# Reading a minibinder interface, mutation by mutation

Our target is an SbsA Ig-like domain-containing protein from Phenylobacterium sp., or possibly one domain of it.

Target sequence: MRPGGLAVVAALAMAAPAQAAQAQDQIAPTDAPKVIGTFPPSGSLVPAGIGQIQVTYDRPMMDKSWSFTTGGEQQFPEVDGGPVISDDHRTFSLAVKLQPNSTYVVWMNSGHYQNFKDEQGRSATPYRLTFKTSE

Starting minibinder: FRLPRRTRERLMRELRRLQREFERARSAEERRRIRERVIRAMREAGFPAEQYEELLEAGVEDNPDQFDQALDIIIYQLRHQ

Co-folded model of the target and the binder:
């Protein structure tokens, strides 16, 4: 007795869920890229003068695709060059000039400006960087 | 750097006009020409345009809202001098 084909056909139809299972196994709770670190660290105090802002993402990101925005409230730093992406495509650096005794706010993605994207085109979770400068 | 107030006001008005033209542009070639006009306007005013060239490159080929953001940053800098 050989019920040929029926069990094999059902097994082939079950192969489609494997792609969904792979996505679940790889990533913790969000599908979007997220910031895992910045320089300056958010909430920190750093010297004034010539410096840089760096944002590091949890995955390789698309080059020449970014959204640095003012957030509409506090001081945004004077730009002194860049942005530049690192060789591993995870870190963006923006050269800046920082005034003393200042509070800075920089958003990486905000509102409809969502151009920090991974290499699959997924927009990163918005991130608010704030820091202060000493005298 | 600091620019005189009248220079800042003239540059901001010109950049806003160019921003609107960029939003209406229908090709990358038109967007490149507008980017060149932005950079020229900045240089003629004494603004350090070369420091913003990478920000202004984004949006020329694709995703033109990135160019709008670059102009917003420059206009913010001018307003808060």
């Amino acid at each position: 007795m050989r019920p040929g084909g029926l069990a094999v056909v059902a097994a082939l139809a079950m192969a489609a869920p494997a792609q969904a299972a792979q996505a679940q196994d790889q990533i913790a709770p969000t599908d979007a890229p997220k910031v895992i670190g910045t320089f300056p660290p958010s909430g920190s105090l750093v010297p004034a003068g010539i410096g840089q802002i760096q944002v590091t993402y949890d995955r390789p990101m698309m080059d020449k695709s970014w959204s640095f925005t003012t957030g509409g409230e506090q001081q945004f730093p004077e730009v002194d060059g860049g942005p530049v992406i690192s060789d591993d495509h995870r870190t963006f650096s923006l050269a800046v000039k920082l005034q003393p005794n200042s509070t800075y706010v920089v958003w990486m993605n905000s509102g409809h400006y969502q151009n920090f994207k991974d290499e699959q085109g997924r927009s990163a979770t918005p991130y608010r960087l704030t820091f202060k400068t000493s005298e | 750097f600091r620019l005189p107030r009248r220079t800042r006001e003239r540059l901001m008005r010109e950049l806003r006009r160019l921003q609107r033209e960029f939003e209406r542009a229908r090709s990358a070639e038109e967007r490149r020409r507008i980017r060149e006009r932005v950079i020229r306007a900045m240089r003629e005013a004494g603004f350090p345009a070369e420091q913003y060239e990478e920000l202004l490159e984004a949006g020329v080929e694709d995703n033109p809202d990135q160019f709008d953001q670059a102009l917003d940053i420059i206009i913010y800098q001018l307003r808060h001098q």

Nothing here is measured in a laboratory: every structure and every outcome is a computer prediction.

## D65G+Q77E

In the D65G+Q77E mutant, the binder's predicted hold on the target is far weaker than that of the template, our best design so far, which for now is the starting sequence.

Both positions lie on the binder's helix 4. D65 rests against the target's Y113 and hydrogen-bonds to its N115, whereas glycine only grazes Y113 and tends to loosen a helix. E77 still lies against the target's E78, but now puts one negative charge beside another. Either mutation could be responsible, and we keep neither.

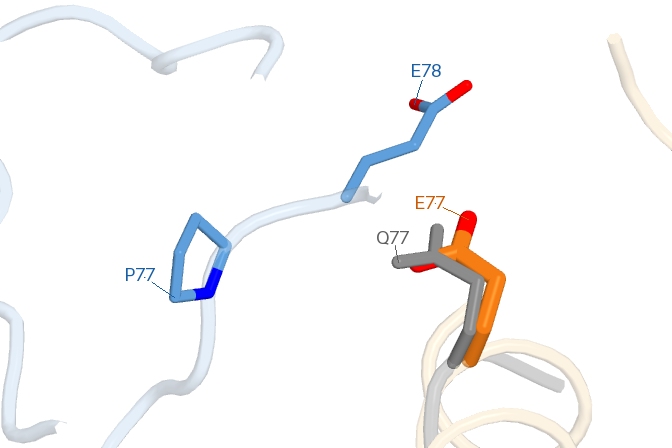
Q77E beside the target's P77 and E78, with the old side chain in gray, the new one in orange and target residues in blue. Dashes in these pictures mark polar contacts in a single prediction; the discussion ignores those that don't recur across predictions.

## L55V

Next to the template, the L55V mutant is predicted to bind far worse.

The binder's L55, on helix 3, sits against the target's V79 and P83. With valine there is no reliable bound structure to inspect. Valine is shorter and less comfortable in a helix, so I suspect it fails to fill this hydrophobic patch. Leucine stays.

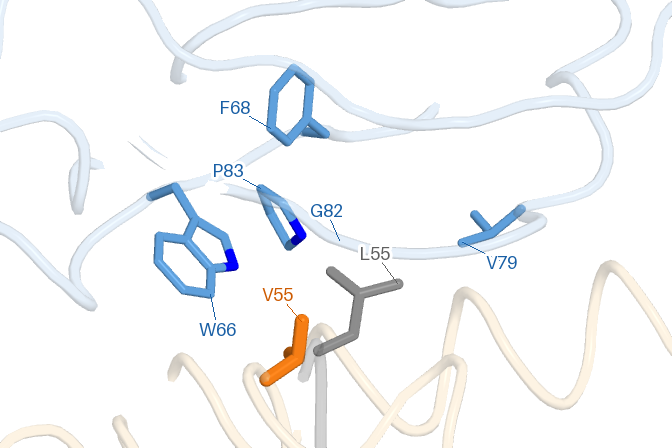
L55V with the target's W66, F68, V79, G82 and P83.

## F1Y

My expectation is that F1Y leaves binding about the same.

F1, in the loop that begins the binder, touches the target's E78. Tyrosine finds no lasting contact, while the binder's Q66 settles against the target's S65. The contact at the chain's tip seems dispensable, and the template is unchanged.

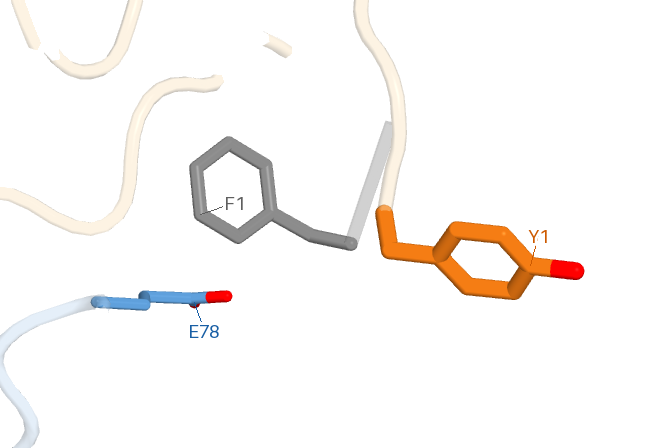
F1Y near the target's E78.

## Y52F+Y76D

With Y52F+Y76D in place, predicted binding is about the same as for the template.

On helix 3, phenylalanine keeps Y52's packing against the target's V79 but lacks the hydroxyl that bonds to that residue's backbone. On helix 4, Y76 lies across the target's T70, Q75 and F76 and hydrogen-bonds to the backbone of Q74 and F76. Aspartate retains only the T70 contact and the bond to F76.

Elsewhere, the binder's Q77 gains a hydrogen bond to the V79 backbone, and its H80 meets the target's Q75. These gains may offset the losses. We carry neither mutation forward.

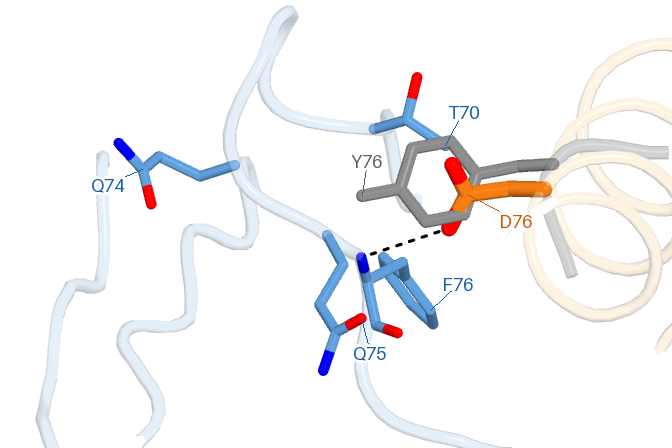
Y76D with the target's T70, Q74, Q75 and F76.

## Q77H

In the Q77H mutant, the binder's modelled grip is essentially unchanged.

Like glutamine, histidine rests on the target's E78, and it adds a hydrogen bond to the backbone of the target's P77. Meanwhile the binder's Q51 loses its hydrogen bond to the target's D80. This looks like an even trade, so the template stands.

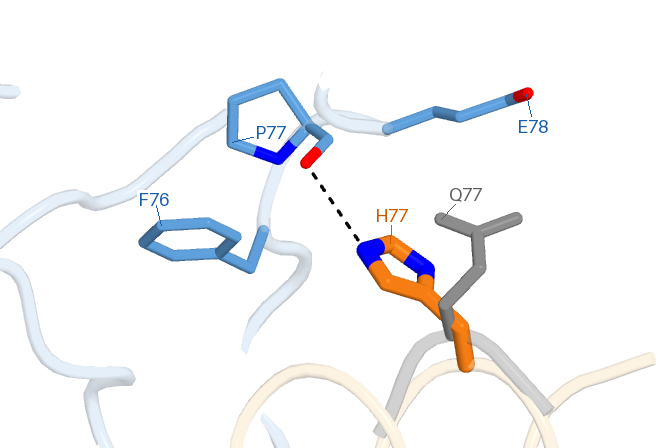
Q77H with the target's F76, P77 and E78.

## Q69F

Compared with the template, the Q69F mutant is expected to bind far worse.

The binder's Q69, on helix 4, hydrogen-bonds to the target's S67 and fits against S67, T69 and Y113. Phenylalanine touches the target's F68, T69 and Y113, but cannot make that bond. Other binder residues suffer too: L55 leaves V79, I73 leaves F68, and D65 loses its bond to N115. My reading is that a rigid ring in this polar spot disturbs the seating of both helices. We keep glutamine.

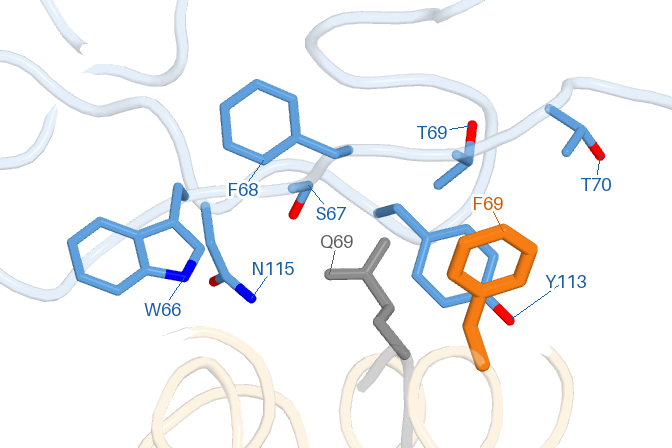
Q69F with the target's W66, S67, F68, T69, T70, Y113 and N115.

## Q51Y

The prediction is that Q51Y weakens binding.

On the binder's helix 3, tyrosine preserves the packing on the target's D80 and the backbone-to-backbone hydrogen bond with G81, but loses glutamine's hydrogen bond to D80. That bond also disappears with Q77H at no net cost, so it may not be the whole explanation. The ring may simply suit this polar loop less well. Q51 stays.

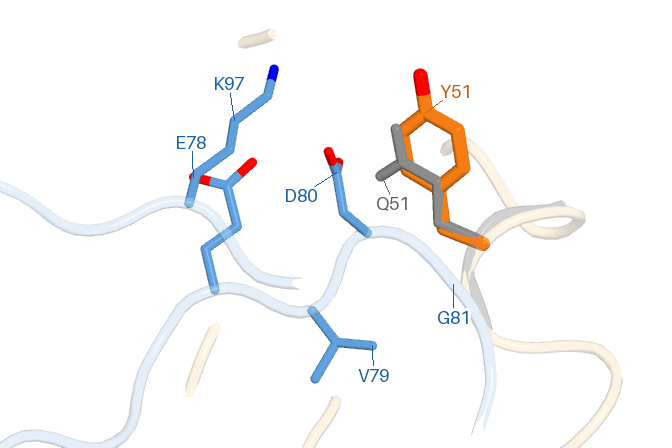
Q51Y with the target's E78, V79, D80, G81 and K97.

## Q77L

With Q77L in place, predicted binding is stronger than for the template.

Leucine lies against the target's E78, just as glutamine does. Elsewhere, the binder's Q66 picks up the target's S65, and its Q69 gains a hydrogen bond to the W66 backbone while leaving T69. The bond from the binder's Q51 to D80 is lost.

The local contacts do not explain the gain. Perhaps leucine, which favors helices, steadies helix 4 while covering the nonpolar stem of E78. This mutant becomes the template.

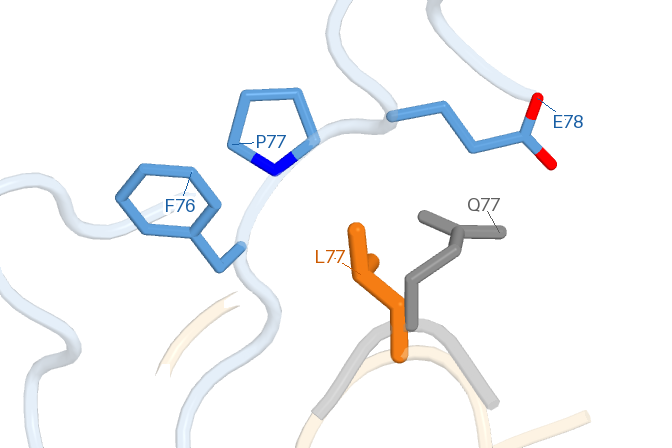
Q77L with the target's F76, P77 and E78.

## Y52P

In the Y52P mutant, the binder's computed hold on the target is far weaker.

The binder's Y52 packs against the target's V79 and bonds to its backbone, and with proline no trustworthy complex emerges. Phenylalanine is tolerated here alongside Y76D, so the missing hydroxyl is an unlikely cause. More probably, proline both removes the ring's packing and distorts helix 3. We leave it behind.

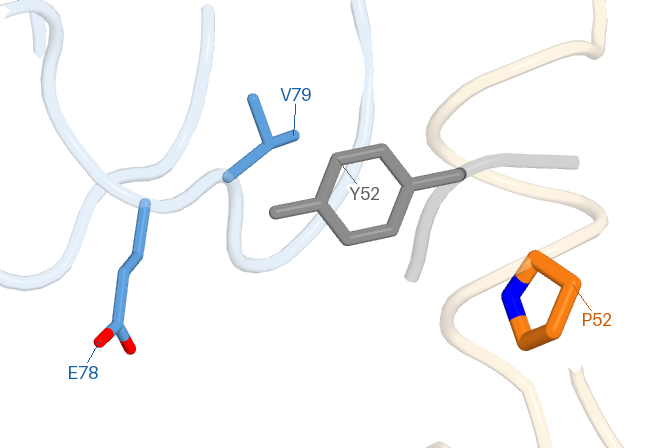
Y52P laid onto the template's pose, with the target's E78 and V79.

## E54Q+I73F

Next to the template, the E54Q+I73F mutant is predicted to bind far worse.

The binder's E54, on helix 3, forms a salt bridge with the target's K64 and touches G82. Its I73, on helix 4, nestles against the target's F68 and F76. The mutant has no dependable docked structure. Glutamine removes a charge and phenylalanine may crowd a hydrophobic site, but we cannot separate those effects. Neither is kept.

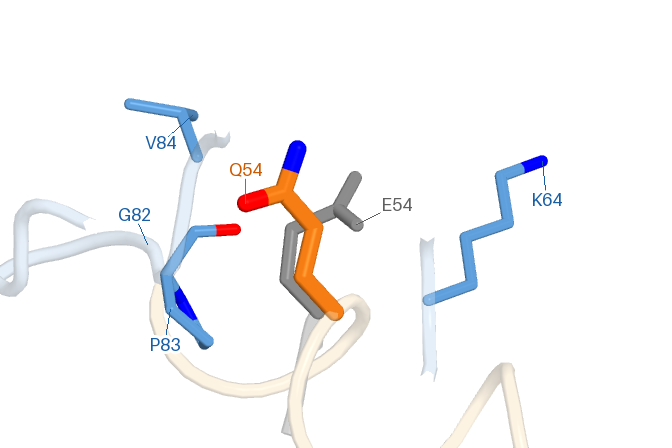
E54Q with the target's K64, G82, P83 and V84.

## L55V on the Q77L template

My expectation is that L55V greatly weakens binding in this background too.

Again we exchange the binder's leucine, lying on the target's V79 and P83, for a shorter side chain, and again no convincing bound arrangement appears. The repeat supports the idea that this position needs reach. The template is unchanged.

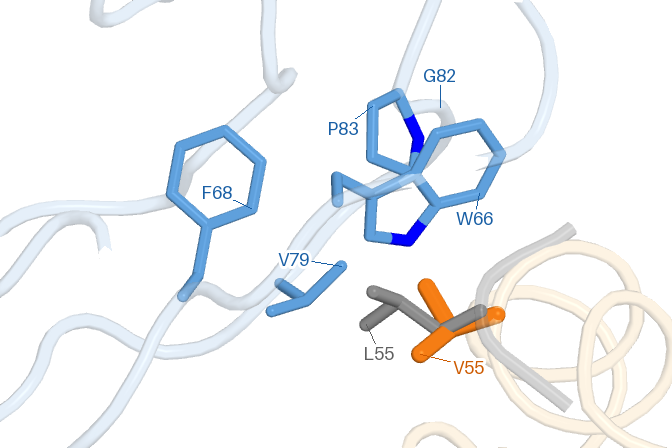
L55V with the target's W66, F68, V79, G82 and P83.

## A58T

With A58T in place, modelled binding is about the same as for the template.

A58, on the binder's helix 3, touches the target's W66. Threonine makes no consistent contact, and the binder's Q66 loses a hydrogen bond to the target's S65. Both interactions appear to contribute little, and we stay with alanine.

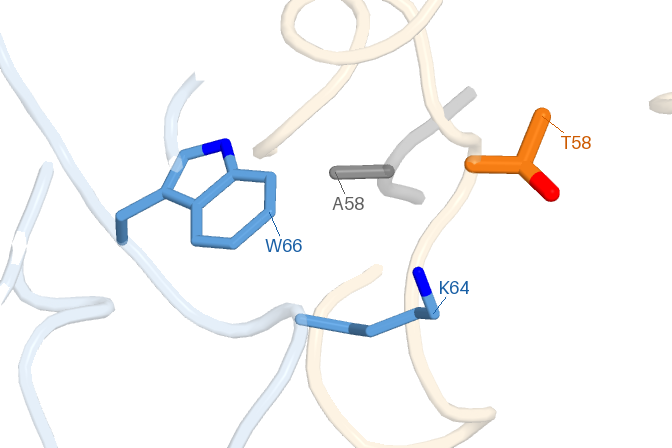
A58T with the target's K64 and W66.

## D65N+L77V

In the D65N+L77V mutant, the binder's predicted hold is about unchanged.

Asparagine keeps D65's contacts with the target's Y113 and N115 and adds a hydrogen bond to the H112 backbone. Valine only brushes the target's P77 and E78. A negative charge at binder position 65 thus seems optional, although a gain there could mask a loss at 77. We adopt neither mutation.

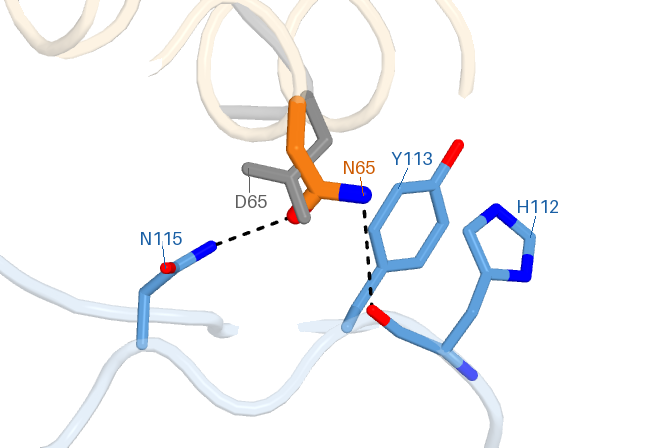
D65N with the target's H112, Y113 and N115.

## Q51R+Q66K

Against the template, the Q51R+Q66K mutant is expected to bind worse.

R51 gains a salt bridge with the target's D80, but also comes near the positive K97. On helix 4, K66 keeps glutamine's contacts with the target's S65 and N115 but loses its hydrogen bond to the K64 backbone. The binder's L55 also slips off V79, and its Q69 loses the bond to W66.

Both new positive charges sit near target lysines, which may outweigh the salt bridge, though we cannot assign blame to either alone. The template stands.

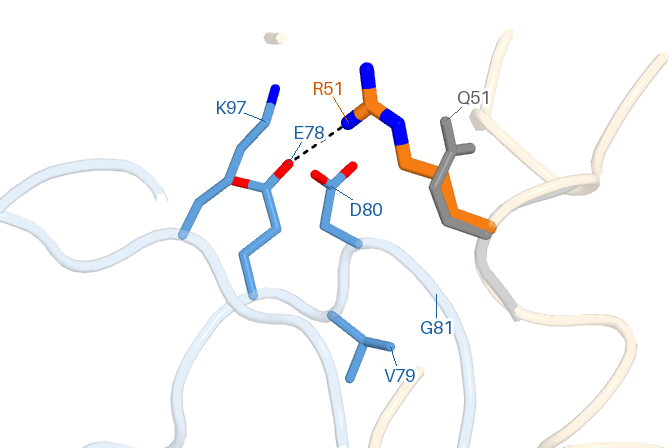
Q51R with the target's E78, V79, D80, G81 and K97.

## Q66H

The prediction is that Q66H strengthens binding.

In the template, the binder's Q66 hydrogen-bonds to the target's S65 and the K64 backbone, and touches S65 and N115. Histidine stays against S65, but now packs on the target's W66 and bonds to its backbone. The binder's L55 also reaches the target's L94.

There are losses, including the binder's Q51 bond to G81, its A58 contact with W66 and its D72 bond to Y113. I infer that a compact ring able to both pack and hydrogen-bond at W66 is worth more. Q66H joins Q77L in the template.

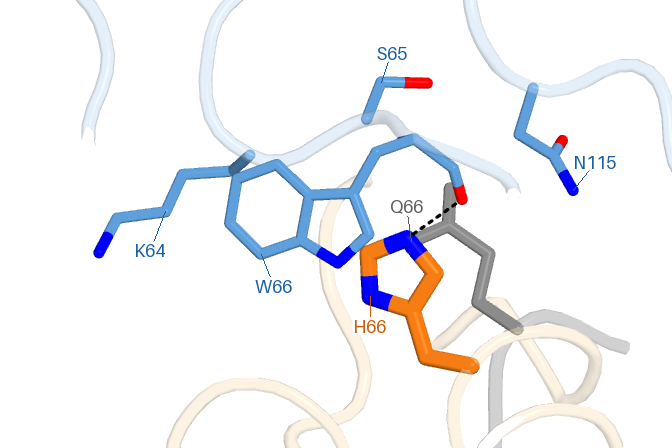
Q66H with the target's K64, S65, W66 and N115.

## L55W+Y76N

With L55W+Y76N in place, predicted binding is stronger than for the template.

Tryptophan keeps leucine's contacts with the target's V79, P83 and L94, extends to W66, and hydrogen-bonds to the G81 backbone. Asparagine, though much smaller than tyrosine, still touches the target's T70, Q75 and F76 and bonds to the backbone of Q74 and F76. The binder's Q51 gains hydrogen bonds to E78 and to the backbone of V79 and G81, while its E54 gives up the K64 salt bridge.

Better filling of the hydrophobic patch would fit what we see with valine, but neither mutation is tested alone, so the credit belongs to the pair. Both enter the template.

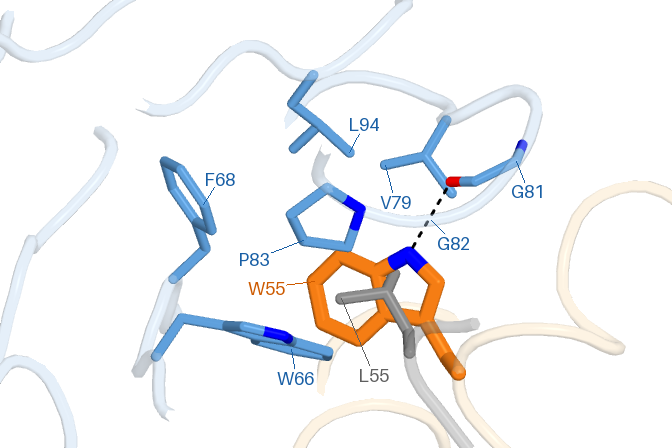
L55W with the target's W66, F68, V79, G81, G82, P83 and L94.

## D72S

In the D72S mutant, the binder's computed hold on the target is weaker.

D72, on the binder's helix 4, only skims the target's T70 and Y113, and serine only skims T70. The binder's Q69 loses its bond to the W66 backbone, its D68 swaps packing on Y113 for a hydrogen bond, and its W55 gains contact with F68. The faint direct contacts hardly explain the drop, so the effect may be indirect. Aspartate stays.

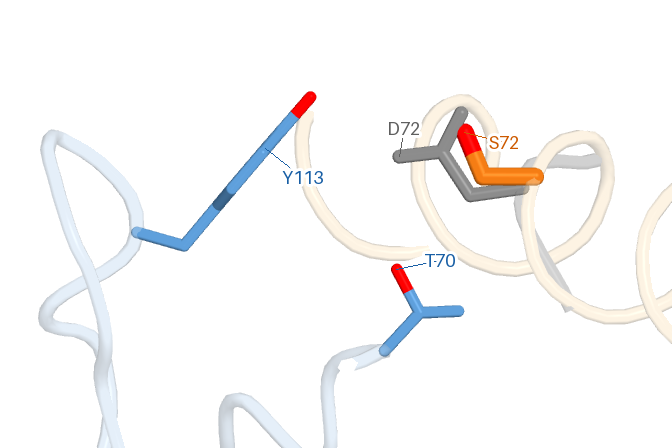
D72S with the target's T70 and Y113.

## What this target wants from a binder

The best design carries L55W+Q66H+Y76N+Q77L. It is predicted to bind far better than the starting design, with a confidently modelled interface.

Final sequence: FRLPRRTRERLMRELRRLQREFERARSAEERRRIRERVIRAMREAGFPAEQYEEWLEAGVEDNPDHFDQALDIIINLLRHQ

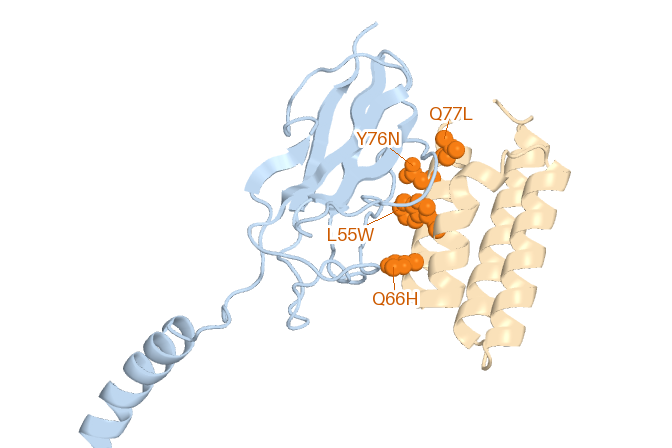
The final complex, with the target in pale blue, the binder in pale orange and side chains that differ from the start as orange spheres.

The binder's helices 3 and 4 carry this interface. On helix 3, the predictions favor a large hydrophobic side chain at 55, covering the target's W66, V79, P83 and L94. They also favor an aromatic ring at 52 against V79, and glutamine at 51 to hydrogen-bond along the loop from E78 to G81.

On helix 4, they favor histidine at 66 against the target's W66, glutamine at 69 bonding to S67, and aspartate or asparagine at 65 beside N115. Aspartate is preferred to serine at 72. Isoleucine remains at 73, against the target's F76. Position 76 can be small and polar while still bonding to the target's backbone, and leucine suits 77 beside E78. Positions 1 and 58 seem to matter less.

The predictions argue against valine at 55, proline at 52, phenylalanine at 69 and tyrosine at 51. They also disfavor D65G+Q77E, E54Q+I73F and Q51R+Q66K, though only as pairs. Overall, they favor filling the hydrophobic patch and hydrogen-bonding to the target's exposed backbone, with caution about placing any charge near a like one.